# Mutating a minibinder against an Oceanospirillales aldolase

Target, 2-dehydro-3-deoxy-phosphogluconate aldolase: MLTAQDVLKRAYSVMPVMVIETIEQALPMAQALYDGGISVFEITLRSDCAVAAIELIKKHMPDCLVGAGTVINIEQLQAVHRAGADFVITPGATTELLETARDQNILLLPGVSSASDVMQAIGYGFNVLKLFPAEVVGGQSMLKSLAGPFPQVSFCPTGGIGLDNYRDYLALGNVECVGGSWLVPKSAVENGDWAEITRLAREVTLVS

Starting binder, 76 residues: SRRRSAQDWSNFEANLRDLERRHGGSRNAREARRYFEAAKKAKAAGDRRKAIRYFVEFVDHYYAGRREAEELERRR

Here is the predicted structure of the unmutated complex.
């Protein structure tokens, strides 16, 4: 049975946060990341083809884990689950999202930005969490502060993380991977420069 | 960005032509071509939902056809 911990371990070091604007970008973008050593994807629901892209990548790249990001309501949760998403990531959490994911055995990594958010998530049985937006809410200092009260919680910090700071986050004992979009820059995607995406992925997979 | 999207479509068509050269008589190769052309037509007409749906069908048939072609080549 796939667990949230399994997802983060496999995603180490960086889980790409991807915006797929057109359906024809889906497979080339995912393949470029895969060729660079990344096999866990977070596909955000920020475009009208996102659900179709999840379905397409899941079907045709069976060696990969395909997650949905920016899920903010039950309708979206159900849609990405029906599309075959291996996991779901939310930028925050509501009691309804936490209850539904728990009750339907949907693998959820809920977003948190405070100790109270962490306490709520733990109360519903979730102990693998996204810290979001990481840099805005205190970044590494926040994660260090959360380690004492929540020693069983693992985090995937996301928001404001890039090449210059991601290793500092990974050095923290309660961080399993980071979320970031620098691996899929808009210019490379728009230009179809898939080799550049593979190069960026290799920078974080070959040297760790 | 829409001009750069045209390059992606050209790459997919090149792959489809390779499948047609290798195993063009199969149902999957014929369906892949049919859905590829339907997706292009829907995109040109501005019907994004149909373009997405037909593109997904094209890819499904393309990969099924490719697996069939590779199986036949392996038996030789």
């Amino acid at each position: 049975m796939l667990t949230a911990q399994d997802v983060l371990k496999r995603a180490y070091s960086v889980m790409p946060v991807m915006v797929i604007e057109t359906i024809e970008q889906a497979l080339p973008m995912a393949q470029a990341l895969y060729d660079g050593g990344i096999s866990v994807f977070e596909i955000t629901l920020r475009s009208d083809c996102a659900v179709a892209a999840i379905e397409l990548i899941k079907k045709h790249m069976p060696d990969c884990l395909v997650g949905a990001g920016t899920v903010i309501n039950i309708e979206q949760l159900q849609a990405v689950h029906r599309a075959g998403a291996d996991f779901v990531i939310t930028p925050g959490a509501t009691t309804e999202l936490l209850e539904t994911a728990r009750d339907q055995n949907i693998l959820l990594l809920p977003g948190v930005s405070s100790a109270s958010d962490v306490m709520q998530a733990i109360g519903y049985g979730f102990n693998v969490l996204k810290l979001f937006p990481a840099e805005v809410v205190g970044g590494q200092s926040m994660l260090k502060s959360l380690a004492g009260p929540f020693p069983q919680v693992s985090f995937c910090p996301t928001g404001g993380i890039g090449l210059d700071n991601y290793r500092d986050y990974l050095a923290l004992g309660n961080v399993e991977c980071v979320g970031g979009s620098w691996l899929v820059p808009k210019s490379a995607v728009e230009n179809g420069d898939w080799a550049e995406i593979t190069r960026l992925a290799r920078e974080v997979t070959l040297v760790s | 960005s829409r001009r750069r999207s045209a390059q992606d479509w050209s790459n997919f068509e090149a792959n489809l032509r390779d499948l047609e050269r290798r195993h063009g008589g199969s149902r999957n190769a014929r369906e892949a071509r049919r859905y590829f052309e339907a997706a292009k037509k829907a995109k040109a007409a501005g019907d994004r939902r149909k373009a997405i749906r037909y593109f997904v069908e094209f890819v499904d048939h393309y990969y099924a056809g490719r697996r069939e072609a590779e199986e036949l080549e392996r038996r030789r």

The site is mostly helical, with a hydrophobic patch formed by target Ile23, Leu27, Pro28 and Leu56. The binder meets it with Phe12 on helix 1 and Ile52, Phe55, Val56 and Val59 on helix 3. Binder Lys43, Arg48 and Asp60 form salt bridges to target Glu24, Asp48 and Lys59, respectively.

All structures and binding outcomes here come from prediction, not measurement. Each round mutates the baseline, the best binder so far, and is compared with it.

## Round 1

The serine 1 to threonine variant is predicted to bind about as strongly. Either small hydroxyl side chain only grazes target Glu190 from the binder's N-terminal loop. The baseline keeps serine.

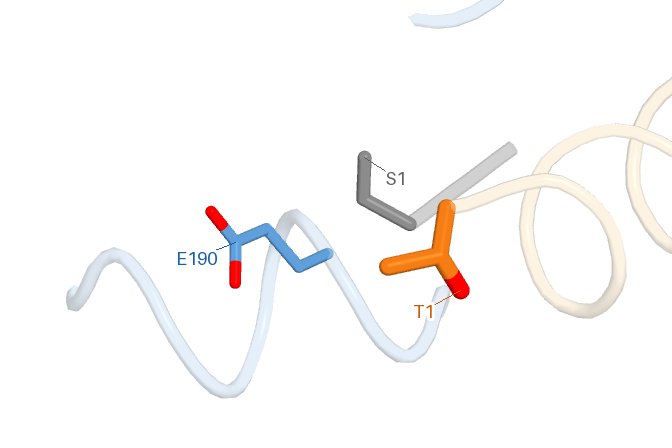
Serine 1 to threonine near target Glu190, with the old side chain gray, the new one orange and target residues blue. Each close-up shows one of several predicted models, with close polar atoms joined by dashes; the text counts only contacts that most of the models share.

## Round 2

If isoleucine 52 changes to leucine, predicted binding is greatly impaired. Ile52 rests against target Ile23 and Cys49, while the variant cannot be placed reliably. The residues are isomers, so branching probably matters here.

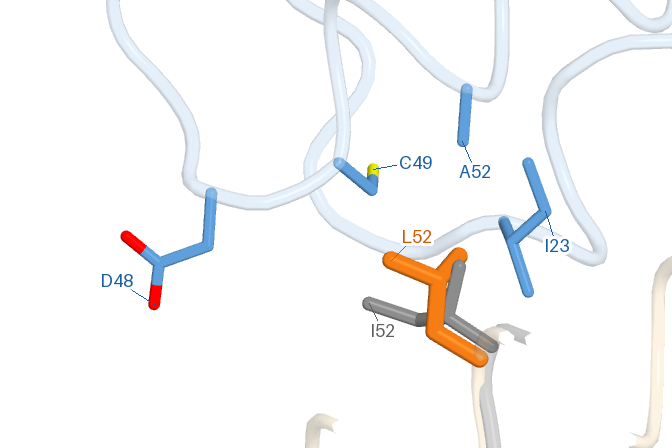
Isoleucine 52 to leucine near target Ile23, Asp48 and Cys49.

## Round 3

Together, serine 1 to arginine, phenylalanine 12 to isoleucine and valine 59 to leucine sharply reduce predicted binding. In the baseline, Phe12 covers target Glu24 and Pro28, and Val59 meets target Leu56 and His60. No dependable complex emerges, and the individual effects cannot be separated.

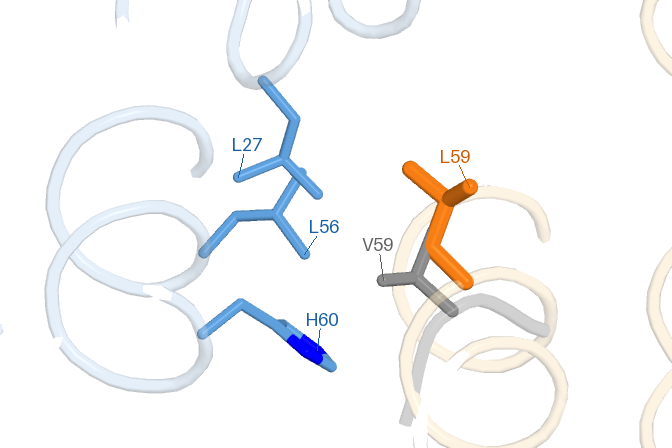
Valine 59 to leucine near target Leu27, Leu56 and His60.

## Round 4

The tryptophan 9 to phenylalanine variant is expected to bind about as well. Without the indole, this helix 1 residue loses its hydrogen bond to target Glu24 and, in a shifted pose, lies against target Leu27, Pro28 and Gln31. Binder Ala6 reaches target Ala32, while Arg4 and Ser5 release target Glu190 and Glu24, respectively. Gains and losses seem to cancel, and tryptophan stays.

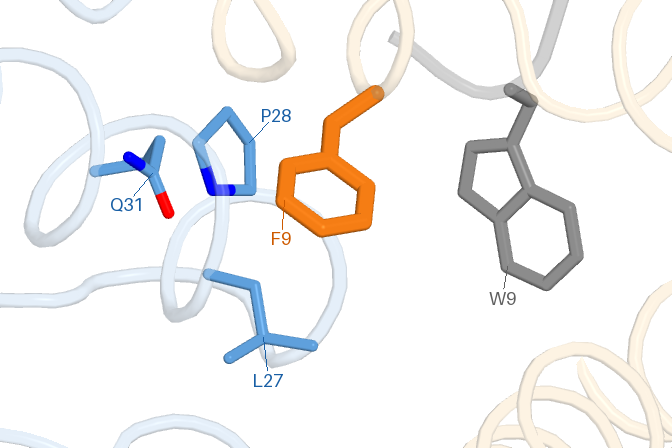
Tryptophan 9 to phenylalanine near target Leu27, Pro28 and Gln31, with the old binder superposed on the new pose.

## Round 5

If aspartate 60 changes to arginine, modelled binding falls steeply. Asp60 forms a salt bridge with target Lys59 and a hydrogen bond with target His60. The variant has no trustworthy pose, but repulsion between arginine and the lysine is a plausible cause.

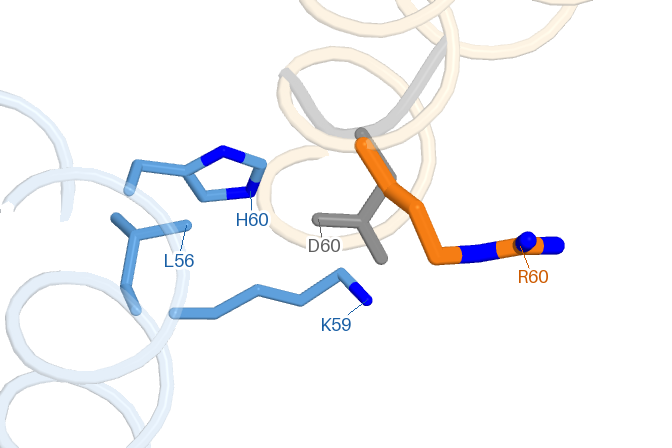
Aspartate 60 to arginine near target Leu56, Lys59 and His60.

## Round 6

Introduced into helix 1, aspartate 8 to tryptophan weakens predicted binding. Aspartate touches target Glu24, whereas tryptophan also reaches target Gln25, Gly192 and Trp194. However, binder Trp9 stops packing against target Glu24, suggesting that the bulky ring disturbs its neighbor.

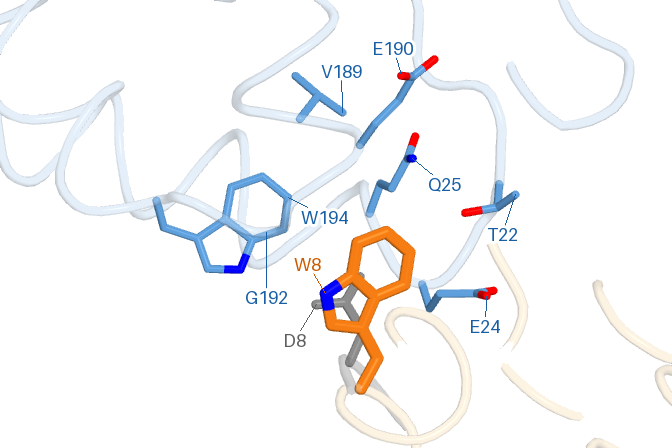
Aspartate 8 to tryptophan near target Glu24, Gln25, Gly192 and Trp194.

## Round 7

The aspartate 60 to glutamine variant is predicted to bind less strongly. Glutamine hydrogen-bonds to target Lys59, but the salt bridge and the bond to target His60 disappear. A neutral amide appears to be an incomplete substitute for the carboxylate.

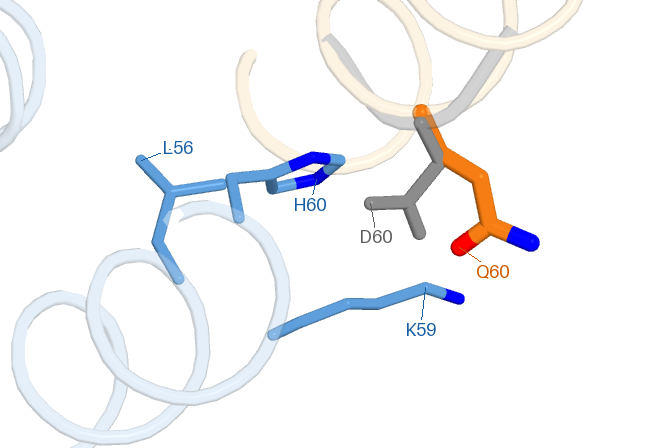
Aspartate 60 to glutamine near target Leu56, Lys59 and His60.

## Round 8

If the binder takes on isoleucine 52 to threonine, aspartate 60 to tyrosine and tyrosine 63 to glutamine, all on helix 3, binding is expected to be far weaker. Thr52 keeps target Ile23 but loses Cys49. Tyr60 leans on target Lys59 without a salt bridge, while Gln63 adds a hydrogen bond to target His60. Nearby packing also rearranges, so no single mutation can be blamed.

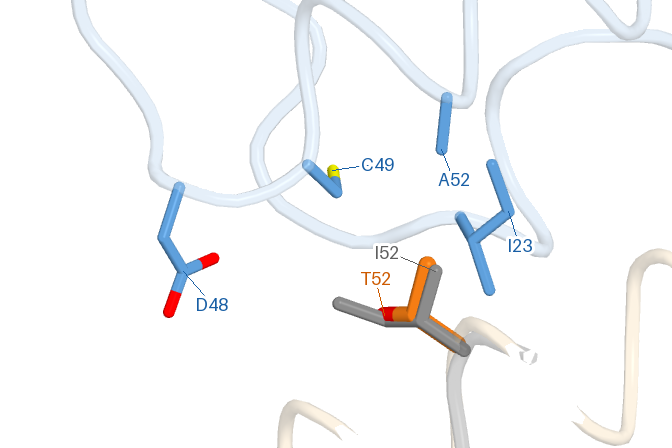
Isoleucine 52 to threonine near target Ile23, Asp48 and Cys49.

## Round 9

Swapped into the baseline, valine 59 to phenylalanine severely impairs predicted binding. Valine fits against target Leu56 and His60, where an aromatic ring may lack room. The variant yields no reliable pose to confirm this.

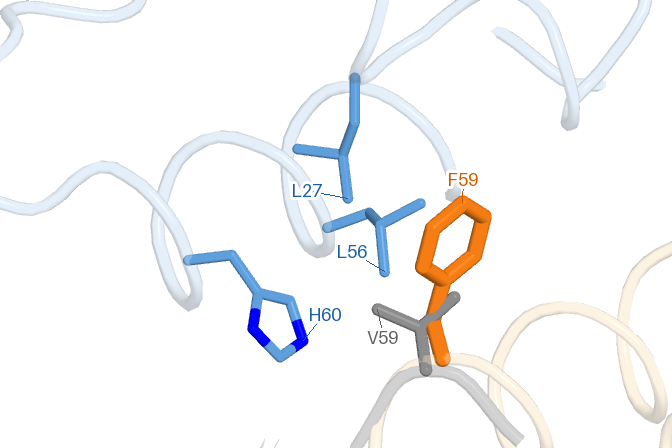
Valine 59 to phenylalanine near target Leu27, Leu56 and His60.

## Round 10

The alanine 51 to leucine variant is predicted to bind more strongly and becomes the baseline. Alanine makes no lasting contact, but leucine reaches from helix 3 to target Ile23, probably extending the hydrophobic interface.

Binder Asp8 and Arg48 gain hydrogen bonds to target Trp194 and the Glu21 backbone, respectively, and Val59 reaches target Leu27. In exchange, Ser5 and Trp9 lose their hydrogen bonds to target Glu24, and Arg4 leaves target Glu190.

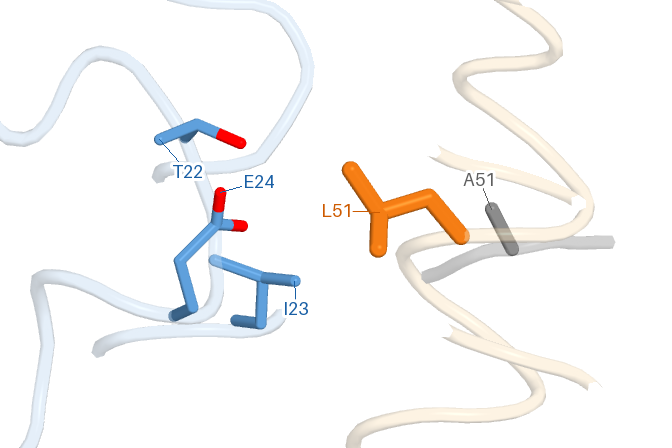
Alanine 51 to leucine near target Thr22, Ile23 and Glu24.

## Round 11

If tyrosine 63 changes to phenylalanine, predicted binding is roughly preserved. Both rings lie against target His60, so the hydroxyl seems dispensable. The baseline is unchanged.

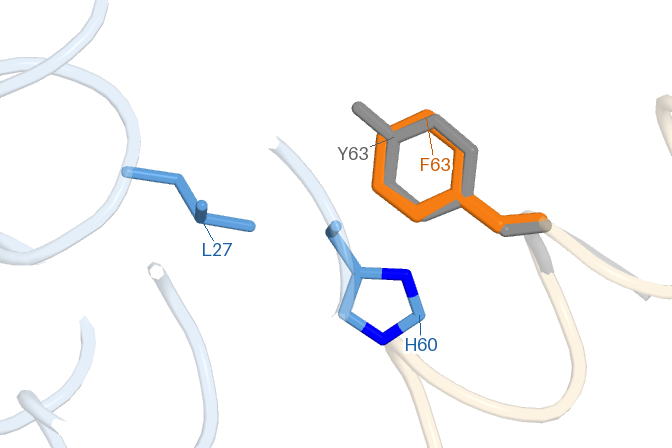
Tyrosine 63 to phenylalanine near target Leu27 and His60.

## Round 12

Combined, arginine 4 to glutamate, isoleucine 52 to valine and valine 56 to isoleucine lower computed binding. Position 4 on helix 1 still meets target Asn191. Val52 keeps target Ile23 but loses Asp48 and Cys49, while Ile56 keeps target Leu56 but loses Ile23. Sparser packing along helix 3 may explain the decline.

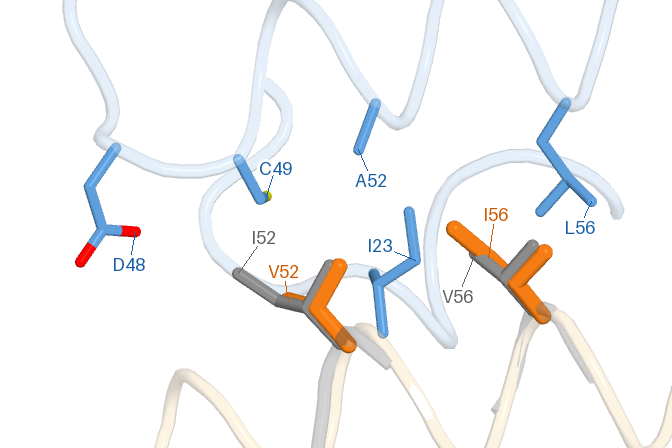
Isoleucine 52 to valine and valine 56 to isoleucine near target Ile23, Asp48, Cys49 and Leu56.

## Round 13

The variant with arginine 4 to glutamate, phenylalanine 12 to tyrosine and tyrosine 63 to methionine is predicted to bind far less strongly. Glu4 now touches target Glu190, bringing like charges together. Tyr12 hydrogen-bonds to the target Glu24 backbone but leaves Pro28, and Met63 stays on target His60. Binder Trp9 regains its bond to target Glu24, yet the added hydrogen bonds apparently cannot offset the combined cost.

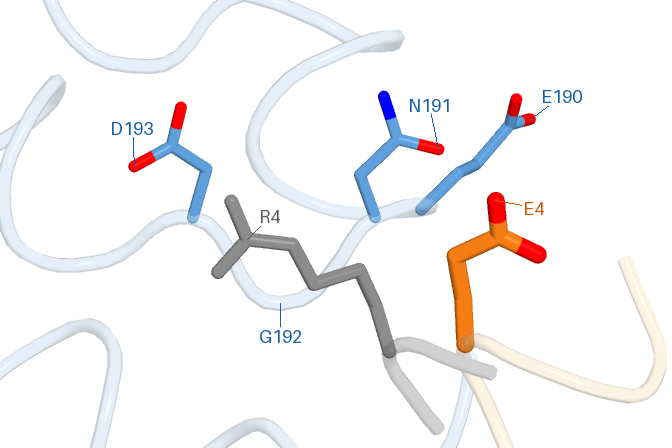
Arginine 4 to glutamate near target Glu190, Asn191 and Asp193.

## Round 14

If valine 59 changes to leucine, binding is expected to weaken. Leucine retains target Leu27 and Leu56 but loses His60, while binder Tyr63 picks up target Leu27. As with phenylalanine, a side chain larger than valine seems to fit less well.

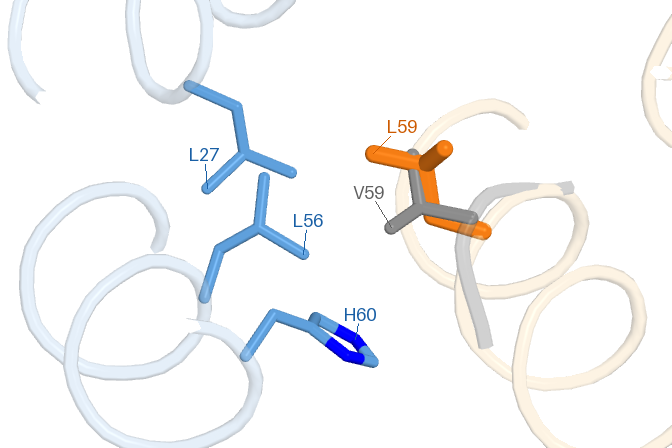
Valine 59 to leucine near target Leu27, Leu56 and His60.

## Round 15

Applied together, serine 1 to histidine, isoleucine 52 to lysine and valine 59 to leucine greatly reduce predicted binding, leaving the pose uncertain. Ser1 only skims the target, and Leu59 is already unfavorable alone. Lysine may add a penalty by burying a charge where Ile52 meets target Ile23 and Cys49, despite the target's nearby Asp48.

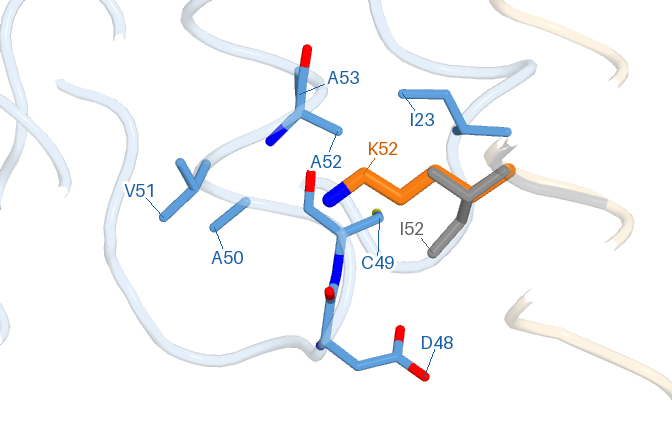
Isoleucine 52 to lysine near target Ile23, Asp48 and Cys49, with the variant superposed on the baseline pose.

## Round 16

The variant with arginine 4 to glycine, aspartate 8 to leucine and tyrosine 63 to phenylalanine is predicted to bind more strongly, and all three mutations enter the baseline. Leu8 trades aspartate's hydrogen bond to target Trp194 for packing against target Glu24, Gln25, Pro28 and Trp194. Gly4 only brushes the target loop around Asn191, and Phe63 remains on target His60.

Binder Ser1 now hydrogen-bonds to the target's Glu190 backbone and Asn191, and Trp9 recovers its bond to target Glu24. Leucine may fill the space without tryptophan's crowding, and glycine may let the N-terminus approach, but neither is tested alone.

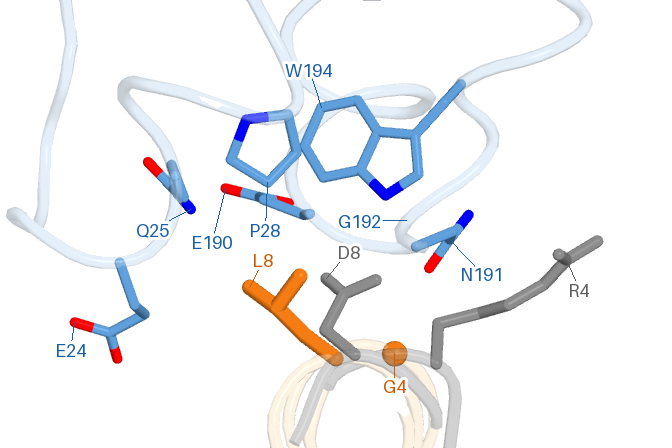
Aspartate 8 to leucine and arginine 4 to glycine near target Glu24, Gln25, Pro28, Asn191 and Trp194.

## Round 17

If alanine 44 changes to glutamate, modelled binding stays about the same. Neither side chain holds a contact with the target from this helix 2 position, and alanine is retained.

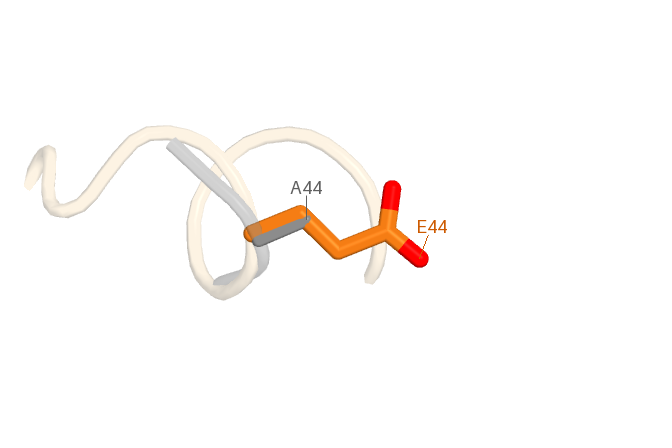
Alanine 44 to glutamate, with no target residue close enough to draw.

## Round 18

Added to the baseline, arginine 2 to glutamate, glutamate 37 to aspartate and arginine 76 to glutamine leave predicted binding essentially unaltered. These positions, on helix 1, helix 2 and the C-terminal loop, make no persistent target contact before or after. The mutations are not kept.

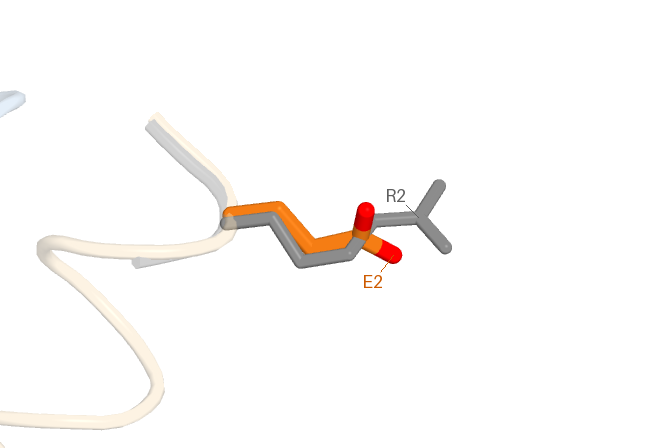
Arginine 2 to glutamate, with no target residue close enough to draw.

## The resulting design

The best design carries arginine 4 to glycine, aspartate 8 to leucine, alanine 51 to leucine and tyrosine 63 to phenylalanine. It is predicted to bind far better than the starting binder, with a confidently modelled interface.

Final binder: SRRGSAQLWSNFEANLRDLERRHGGSRNAREARRYFEAAKKAKAAGDRRKLIRYFVEFVDHYFAGRREAEELERRR

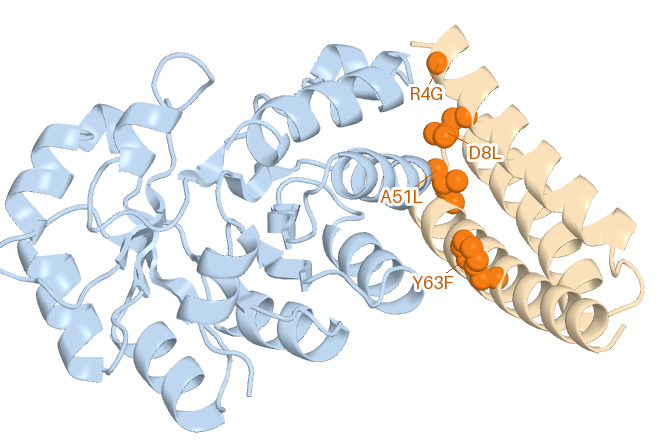
The final complex, with the target pale blue, the binder pale orange and the mutated side chains as orange spheres.

## What this target wants

The predictions favor a closely fitted hydrophobic face on helix 3, with binder Ile52, Phe55, Val56 and Val59 covering target Ile23, Leu27 and Leu56. Leucine improves on alanine at position 51, although its contact with target Ile23 is not evident in the final complex. At position 63, either tyrosine or phenylalanine suits target His60. On helix 1, the favored combination is Gly4, Leu8, an aromatic residue at 9, and Phe12.

Around this core, the best predictions retain the salt bridges from binder Lys43, Arg48 and Asp60, although only Asp60 is probed by mutation. They disfavor removing its negative charge, replacing Ile52, enlarging Val59 or placing tryptophan at position 8.